The target is the limonene-1,2-epoxide hydrolase domain-containing protein from Rhodococcus oxybenzonivorans.

Target sequence: MHGYIDHIVPDRLTGRAGAIHNISRISTKDETMADVLKNVALDLFNSWRVSYDEALKGFDRTFAADNVWVNEPLMTTHGPEGAKEIWRLCKEMQGLETLHVDIHHIWENGRFVIIERVDKVYRADGTLVHGFPLVGVMRFNDDDKIEHWTEYFDAGAVHDSGLTLSSKDAKSS

Starting binder, a minibinder of 81 residues: SRVKLMVQLIEFYLYVKLGANDLVEEFQGIDVDILTDEEDVEIVLKAARKMFQEADTPEEQLEEAREIIKIARELVKKKRQ

Structure prediction before any mutation:
């Protein structure tokens, strides 16, 4: 064990004192090997930010053909075609043109990438439709494609006020 | 089915943004998986667009969601006859 072990502890686990300093000292010339899978995830997220059409292409180039994308309780999709169908429906129902991912934290370890983020859906005219926080766990196959992706939603957003408009209260009017 | 996926997207919005868990439960009680015809898809899609793109307030969105529940129940009932 060398002294660098003390410097690789993530910011969130050790507090603030050495977090940025430790991260920058760990991130060296081997970044390309440690970042390959992160860059695949970022490529997908960047495609979502550009346009509806670019998002469809992003799914095609980053998803394994046998991909499983789990969004419980919403749905599970299979392959890039399943994800593209959700995008079509979001466009048709909500006017989705772009989805902007605000990444809070992203980690790569082995064949996995974990992303804590906020997804924000926009219409072509720039209107924010909605945004919500989530944590996703991506597993990559040997071709560096996303083969399994589980999303965990912070349903706590529903609990944060305790004063959200209840459909029962709205209906009684 | 595409109707099921649309309903799941509506449920997400009701749950996360509007806190309307009772409407989510009403949707979950409707067997929308049998609504596979393109006509059924277009009816539900038109109603969903009204909810998301024409309703101006949370209260209006909830009213449109109740209309979608009514529509989905009627479509399922007709399909089973």
């Amino acid at each position: 064990m060398h002294g660098y072990i003390d410097h690789i502890v993530p910011d969130r686990l050790t507090g603030r004192a050495g977090a940025i300093h430790n991260i920058s000292r760990i991130s060296t010339k081997d970044e390309t090997m440690a970042d390959v899978l992160k860059n695949v995830a970022l490529d997908l997220f960047n495609s979502w930010r550009v346009s509806y059409d670019e998002a469809l292409k992003g799914f095609d180039r980053t998803f394994a053909a046998d991909n499983v994308w789990v969004n419980e309780p919403l749905m599970t999709t299979h392959g890039p075609e399943g994800a593209k169908e959700i995008w079509r429906l979001c466009k048709e129902m909500q006017g989705l043109e772009t989805l902007h991912v605000d990444i809070h934290h992203i980690w790569e370890n082995g064949r996995f990438v974990i992303i804590e983020r906020v997804d924000k859906v926009y219409r072509a005219d720039g209107t924010l439709v909605h945004g919500f926080p989530l944590v996703g766990v991506m597993r990559f196959n040997d071709d560096d494609k996303i083969e399994h992706w589980t999303e965990y939603f912070d349903a706590g957003a529903v609990h944060d006020s305790g004063l959200t408009l209840s459909s029962k209260d709205a209906k009684s009017s | 089915s595409r109707v099921k996926l649309m309903v799941q997207l509506i449920e997400f919005y009701l749950y996360v943004k509007l806190g309307a868990n009772d409407l989510v439960e009403e949707f979950q009680g409707i067997d929308v998986d049998i609504l596979t015809d393109e006509e059924d898809v277009e009816i539900v899609l038109k109603a969903a667009r009204k909810m998301f793109q024409e309703a101006d307030t949370p209260e209006e969105q909830l009213e449109e969601a109740r209309e979608i529940i009514k529509i989905a129940r009627e479509l399922v009932k007709k399909k089973r006859q």

Every structure and every effect on binding described here is computed by a prediction model, a reasonable guess and not a laboratory measurement.

The first design carries two swaps, G19I + R66W, and it is predicted to bind far more weakly than the starting binder. Gly19 sits in the loop after the binder's first helix and has no lasting contact with the target. Arg66, on the fourth helix, only grazes the target's Ala170 and Lys171. With both swaps in place the model no longer settles on a reliable placement for the binder, so there are no new contacts to compare. One possible reason is size, since isoleucine is much bulkier than glycine in a loop, but the two swaps are not separated. The starting binder remains the working design.

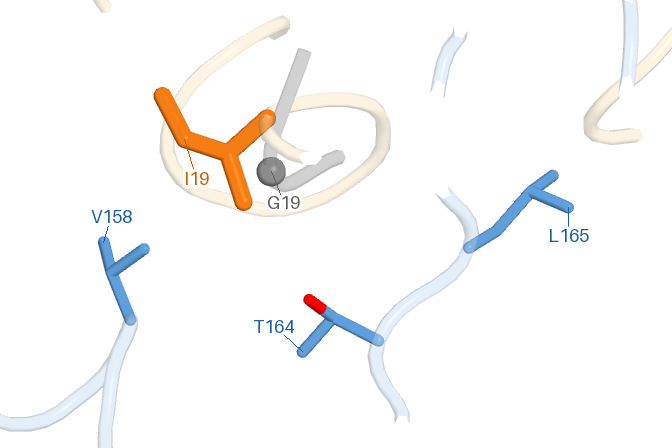
Close-up of G19I laid onto the earlier design's pose, with the old side chain in gray, the new one in orange, and the target's Val158, Thr164 and Leu165 in blue. The close-ups each come from a single predicted structure, whose polar contacts are dashed; the text counts only contacts that most of the models share.

Next comes a single swap on the third helix, R49M. Predicted affinity is much lower. In the working design, Arg49 lightly touches the target's Glu92 and Met93. Methionine could still suit Met93, but it has no charge to offer Glu92, and that loss may matter here. Again the model gives no trustworthy placement, so the new contacts can't be read. Arg49 stays.

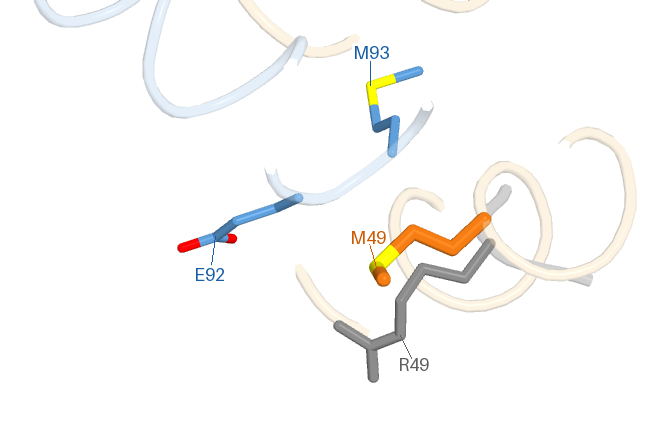
Close-up of R49M laid onto the earlier design's pose, with the target's Glu92 and Met93.

L23H, on the second helix, makes almost no difference: the design comes out level with the working one in the prediction. Leu23 has only a slight touch on the target's Ser167, and His23 has no lasting contact at all. A residue this marginal probably has little to lose. With no gain to keep, the swap is not carried forward.

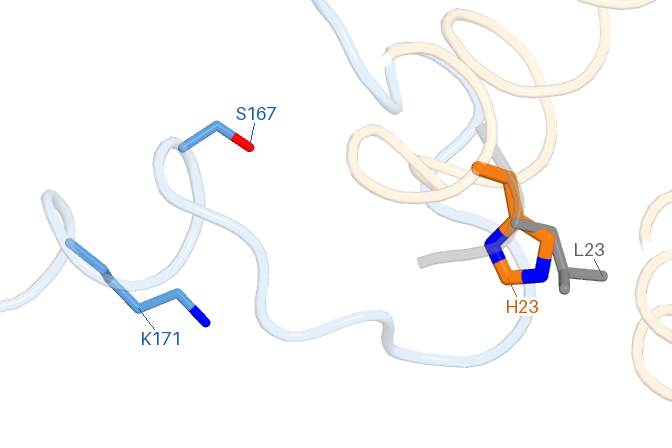
Close-up of L23H, with the target's Ser167 and Lys171.

Now to the middle of the first helix, and F12M. This design is predicted to strengthen binding. Phe12 sits against the target's Leu74, Phe132 and Phe153. Met12 keeps Leu74 and Phe153, gives up Phe132 and reaches Asn71 instead. Methionine is still hydrophobic but slimmer and more flexible than phenylalanine, which may let it fit this mostly greasy patch better. F12M is carried forward, and the working design now has Met12.

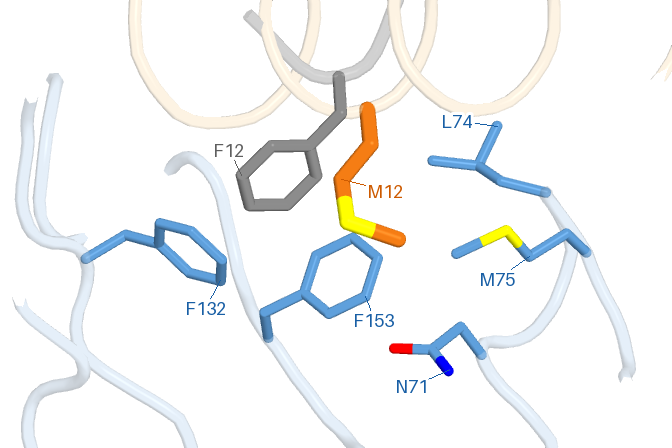
Close-up of F12M, with the target's Asn71, Leu74, Met75, Phe132 and Phe153.

On top of Met12, the next design combines G19N + L45Y, and it falls far behind the working design in the prediction. Asn19 gains a contact with the target's Ala155, where Gly19 had none. On the third helix, Tyr45 rests against Glu92 and Met93, just as Leu45 did. Elsewhere, the binder's Gln8 loses its packing against Leu74, and Gln53 loses its packing against Gln94. Those losses look too small to account for the drop, and the design can't say which swap is responsible. Gly19 and Leu45 both stay.

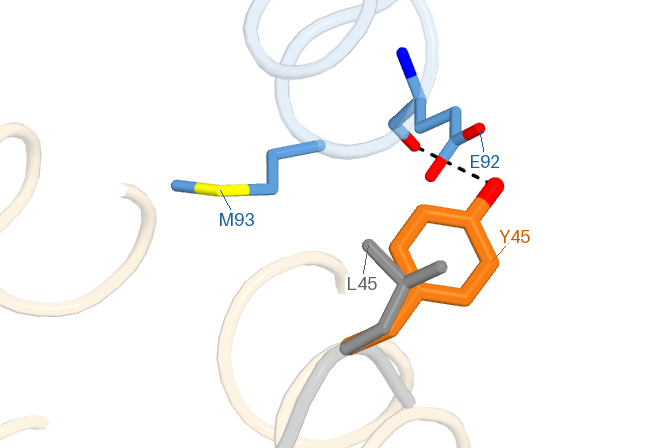
Close-up of L45Y, with the target's Glu92 and Met93.

E25W + R49N returns to position 49, with a second swap on helix two. Here binding is predicted to weaken, though not as drastically. Position 25 has no lasting target contact before or after. Asn49 still makes the side-chain hydrogen bond to the backbone of the target's Glu92 that Arg49 makes. What asparagine lacks is arginine's length and positive charge, which may count beside an acidic residue, but Trp25 could equally be at fault. The working design is unchanged.

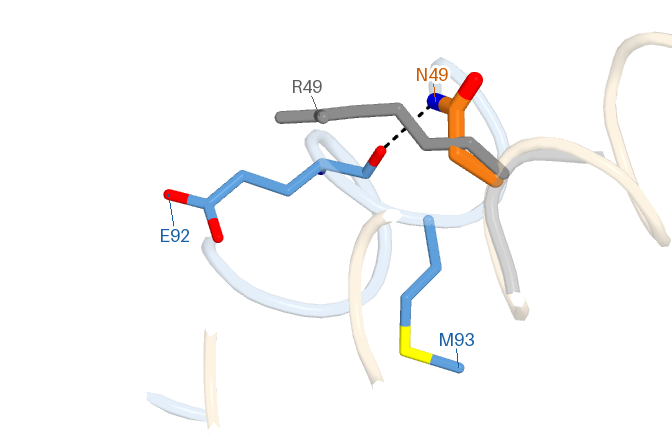
Close-up of R49N, with the target's Glu92 and Met93.

Another pair follows, G19W + Q53L. The design comes out far behind, and once more the model can't place the binder reliably. Gln53, on the third helix, uses its side chain to hydrogen-bond to the backbone of the target's Glu92 and Met93, while also packing against Met93 and Gln94. A leucine side chain can't form hydrogen bonds, so that link would be expected to go. The bulky tryptophan in the loop is a second suspect, and nothing here separates them. Neither swap is kept.

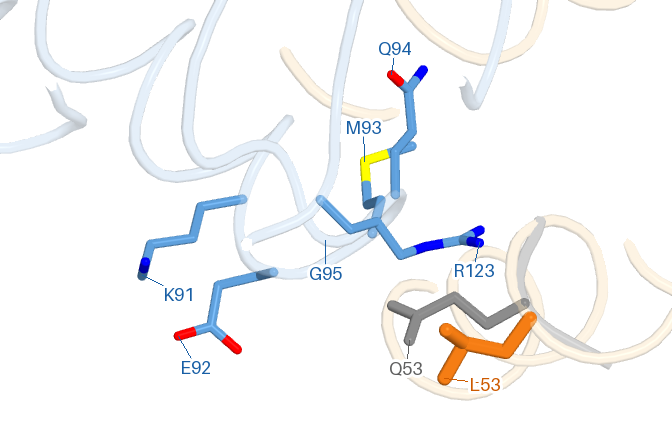
Close-up of Q53L laid onto the earlier design's pose, with the target's Lys91, Glu92, Met93, Gln94, Gly95 and Arg123.

K17Q + F52Y touches the end of helix one and the middle of helix three. Predicted affinity is higher. Lys17 only brushes the target's His130, Phe132, Val158 and Leu163. Gln17 packs against His130 and Val158, and its side chain hydrogen-bonds to the backbone of Gly131. Tyr52 keeps what Phe52 had: packing against Met93 and Gln94, and a hydrogen bond from its own backbone to Arg123. Met12 also picks up Met75, and Arg49 packs against Met93. The new contacts at position 17 are a plausible source of the gain, but the swaps were made together, so the credit stays shared. Both go into the working design.

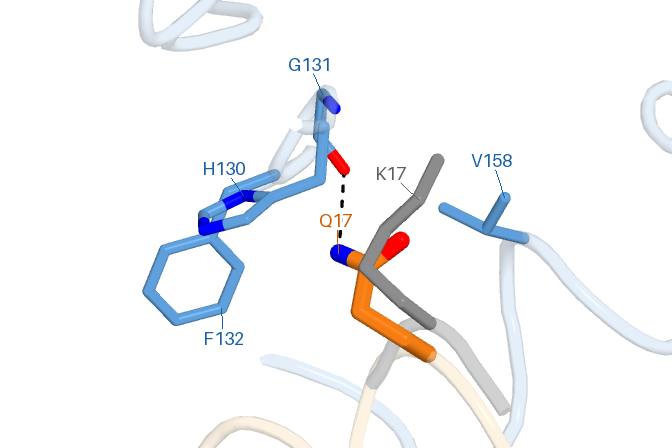
Close-up of K17Q, with the target's His130, Gly131, Phe132 and Val158.

Back to position 12, this time with M12T. The prediction has this design binding more weakly. Met12 packs against five target residues: Asn71, Leu74, Met75, Phe132 and Phe153. Thr12 holds on to just Leu74 and Phe132. Threonine is smaller and more polar, so it likely covers less of this hydrophobic patch. Met12 stays.

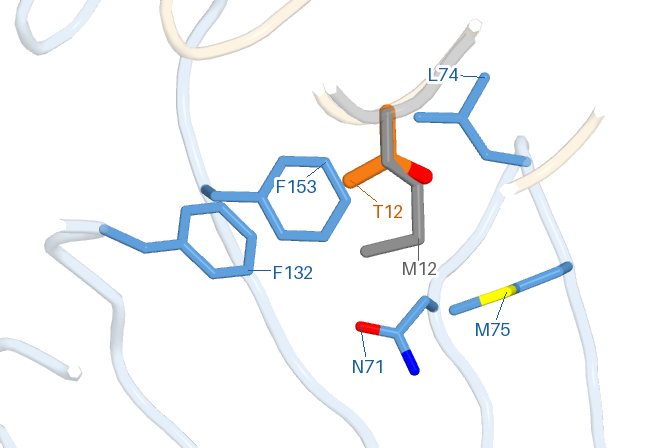
Close-up of M12T, with the target's Asn71, Leu74, Met75, Phe132 and Phe153.

R2E reverses the charge near the start of the first helix, and predicted affinity barely moves. Arg2 forms a salt bridge with the target's Glu85 but sits close to Arg88, a like charge. Glu2 turns this around, with a salt bridge to Arg88, some packing on Leu89, and Glu92 as the nearby like charge. One favorable pairing seems to replace another. The working design keeps Arg2.

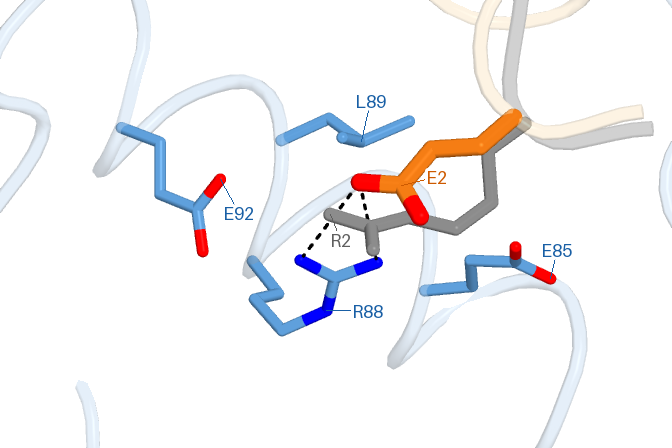
Close-up of R2E, with the target's Glu85, Arg88, Leu89 and Glu92.

Y13F removes a single hydroxyl from helix one, and the design lands about even with the working one. Tyr13 packs against the target's His130, and so does Phe13. The aromatic ring is common to both, so the hydroxyl probably adds little. Tyr13 remains.

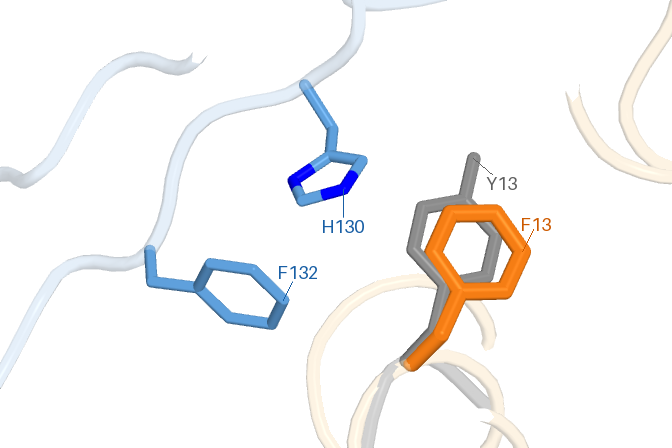
Close-up of Y13F, with the target's His130 and Phe132.

The following design, Q17K + L45Y, puts lysine back at 17 and tries tyrosine at 45 again. It is predicted to weaken binding severely. Lys17 loses the packing on His130 and Val158 and the hydrogen bond to Gly131, leaving faint touches on Phe132, His159 and Thr164. Tyr45 again matches Leu45's contacts with Glu92 and Met93, and Tyr52 gains a hydrogen bond to Gln94. The losses at 17 may contribute, but the pair can't be split. Gln17 and Leu45 stay.

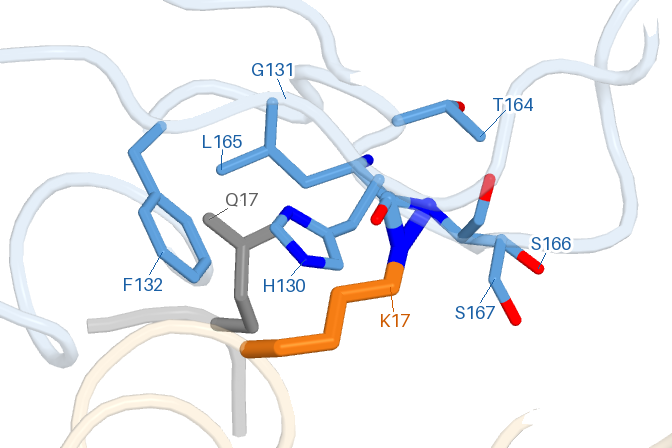
Close-up of Q17K, with the target's His130, Gly131, Phe132, Thr164, Leu165, Ser166 and Ser167.

R2F + Q53E changes both ends of the interface, and it too comes out far behind the working design. Phe2 still packs against Glu85 but, being uncharged, has no salt bridge. Glu53 loses the side-chain hydrogen bond to the backbone of Met93 and the packing on Gln94, keeping only light touches on Met93 and Arg123. Two gains don't make up for this in the prediction: Tyr52 hydrogen-bonds to Gln94, and the binder's Asp56 forms a salt bridge with Lys168. How the blame divides is unknown. Arg2 and Gln53 are retained.

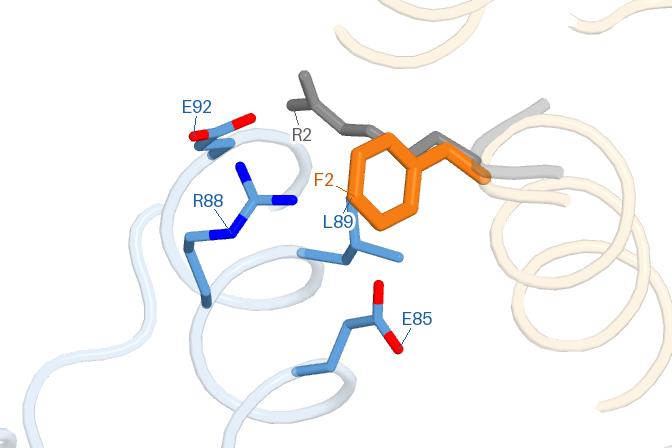
Close-up of R2F, with the target's Glu85, Arg88, Leu89 and Glu92.

With Y15I + E59D, the prediction shows no real change. Tyr15 packs against the target's Leu74, Phe153, Asp154 and Ala155, and shares a backbone-to-backbone hydrogen bond with Gly156. Ile15 shows only Leu74 and Ala155. Position 59, on helix four, has no lasting contact either way. Losing that much at 15 might be expected to cost something, and the contacts don't explain why it doesn't. The working design stands.

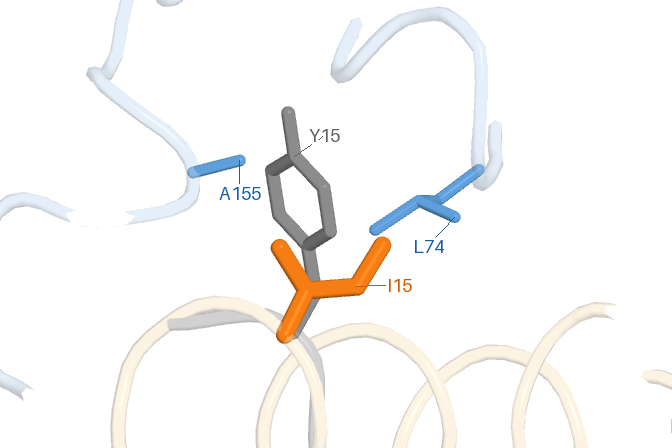
Close-up of Y15I, with the old binder laid onto the new pose and the target's Leu74 and Ala155.

G19R tests the loop position by itself. Predicted affinity drops sharply, and the model finds no dependable placement. Gly19 only grazes the target's Gly156. Arginine is long and charged where glycine has no side chain, so crowding is a fair guess. Gly19 stays.

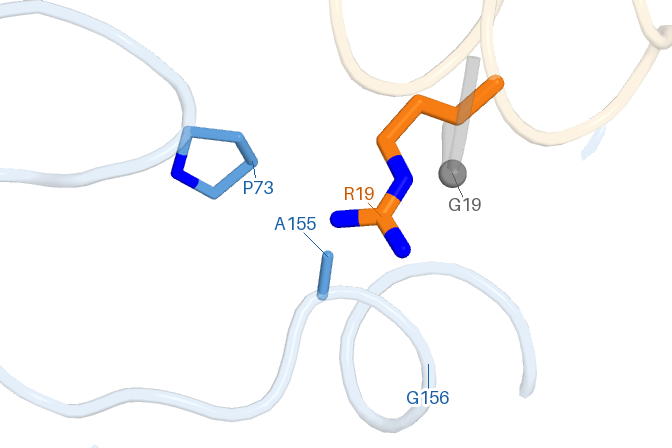
Close-up of G19R, with the target's Pro73, Ala155 and Gly156.

That leaves the design with F12M + K17Q + F52Y as the overall best, predicted to bind much more strongly than the starting binder, in a placement the model holds with confidence.

Final binder: SRVKLMVQLIEMYLYVQLGANDLVEEFQGIDVDILTDEEDVEIVLKAARKMYQEADTPEEQLEEAREIIKIARELVKKKRQ

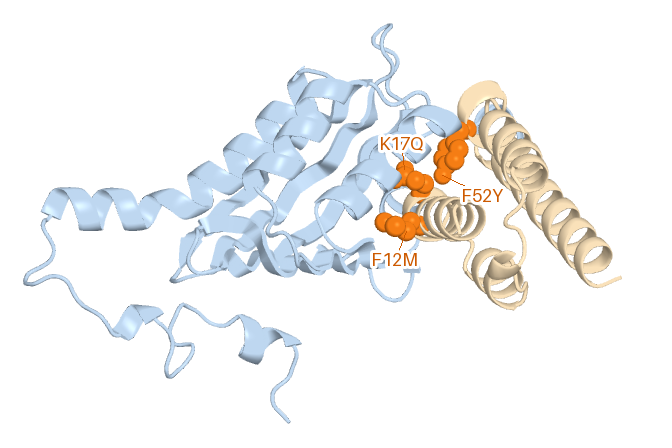
The whole final complex, with the target in pale blue, the binder in pale orange, and the side chains that differ from the start as orange spheres.

So what does this target want from a binder? The predictions favor two helices doing most of the work. On the first, position 12 needs a hydrophobic side chain, with methionine ahead of both phenylalanine and threonine. Position 13 seems to need only an aromatic ring. Position 17 appears to suit glutamine better than lysine, though each comparison included another swap. Position 2 accepts either charge, since acidic and basic target residues lie side by side there; phenylalanine was tried only alongside Q53E.

On the third helix, the predictions favor keeping Arg49, near Glu92: methionine alone is costly, and asparagine does worse in a pair. Gln53, with its side-chain hydrogen bonding, looks worth keeping, and so does Leu45, but their replacements were only ever tested in company. Above all, leave Gly19 alone. Arginine there is predicted to be very damaging by itself, and the three designs with other residues at 19 fare just as badly, each with a second swap that may share the blame.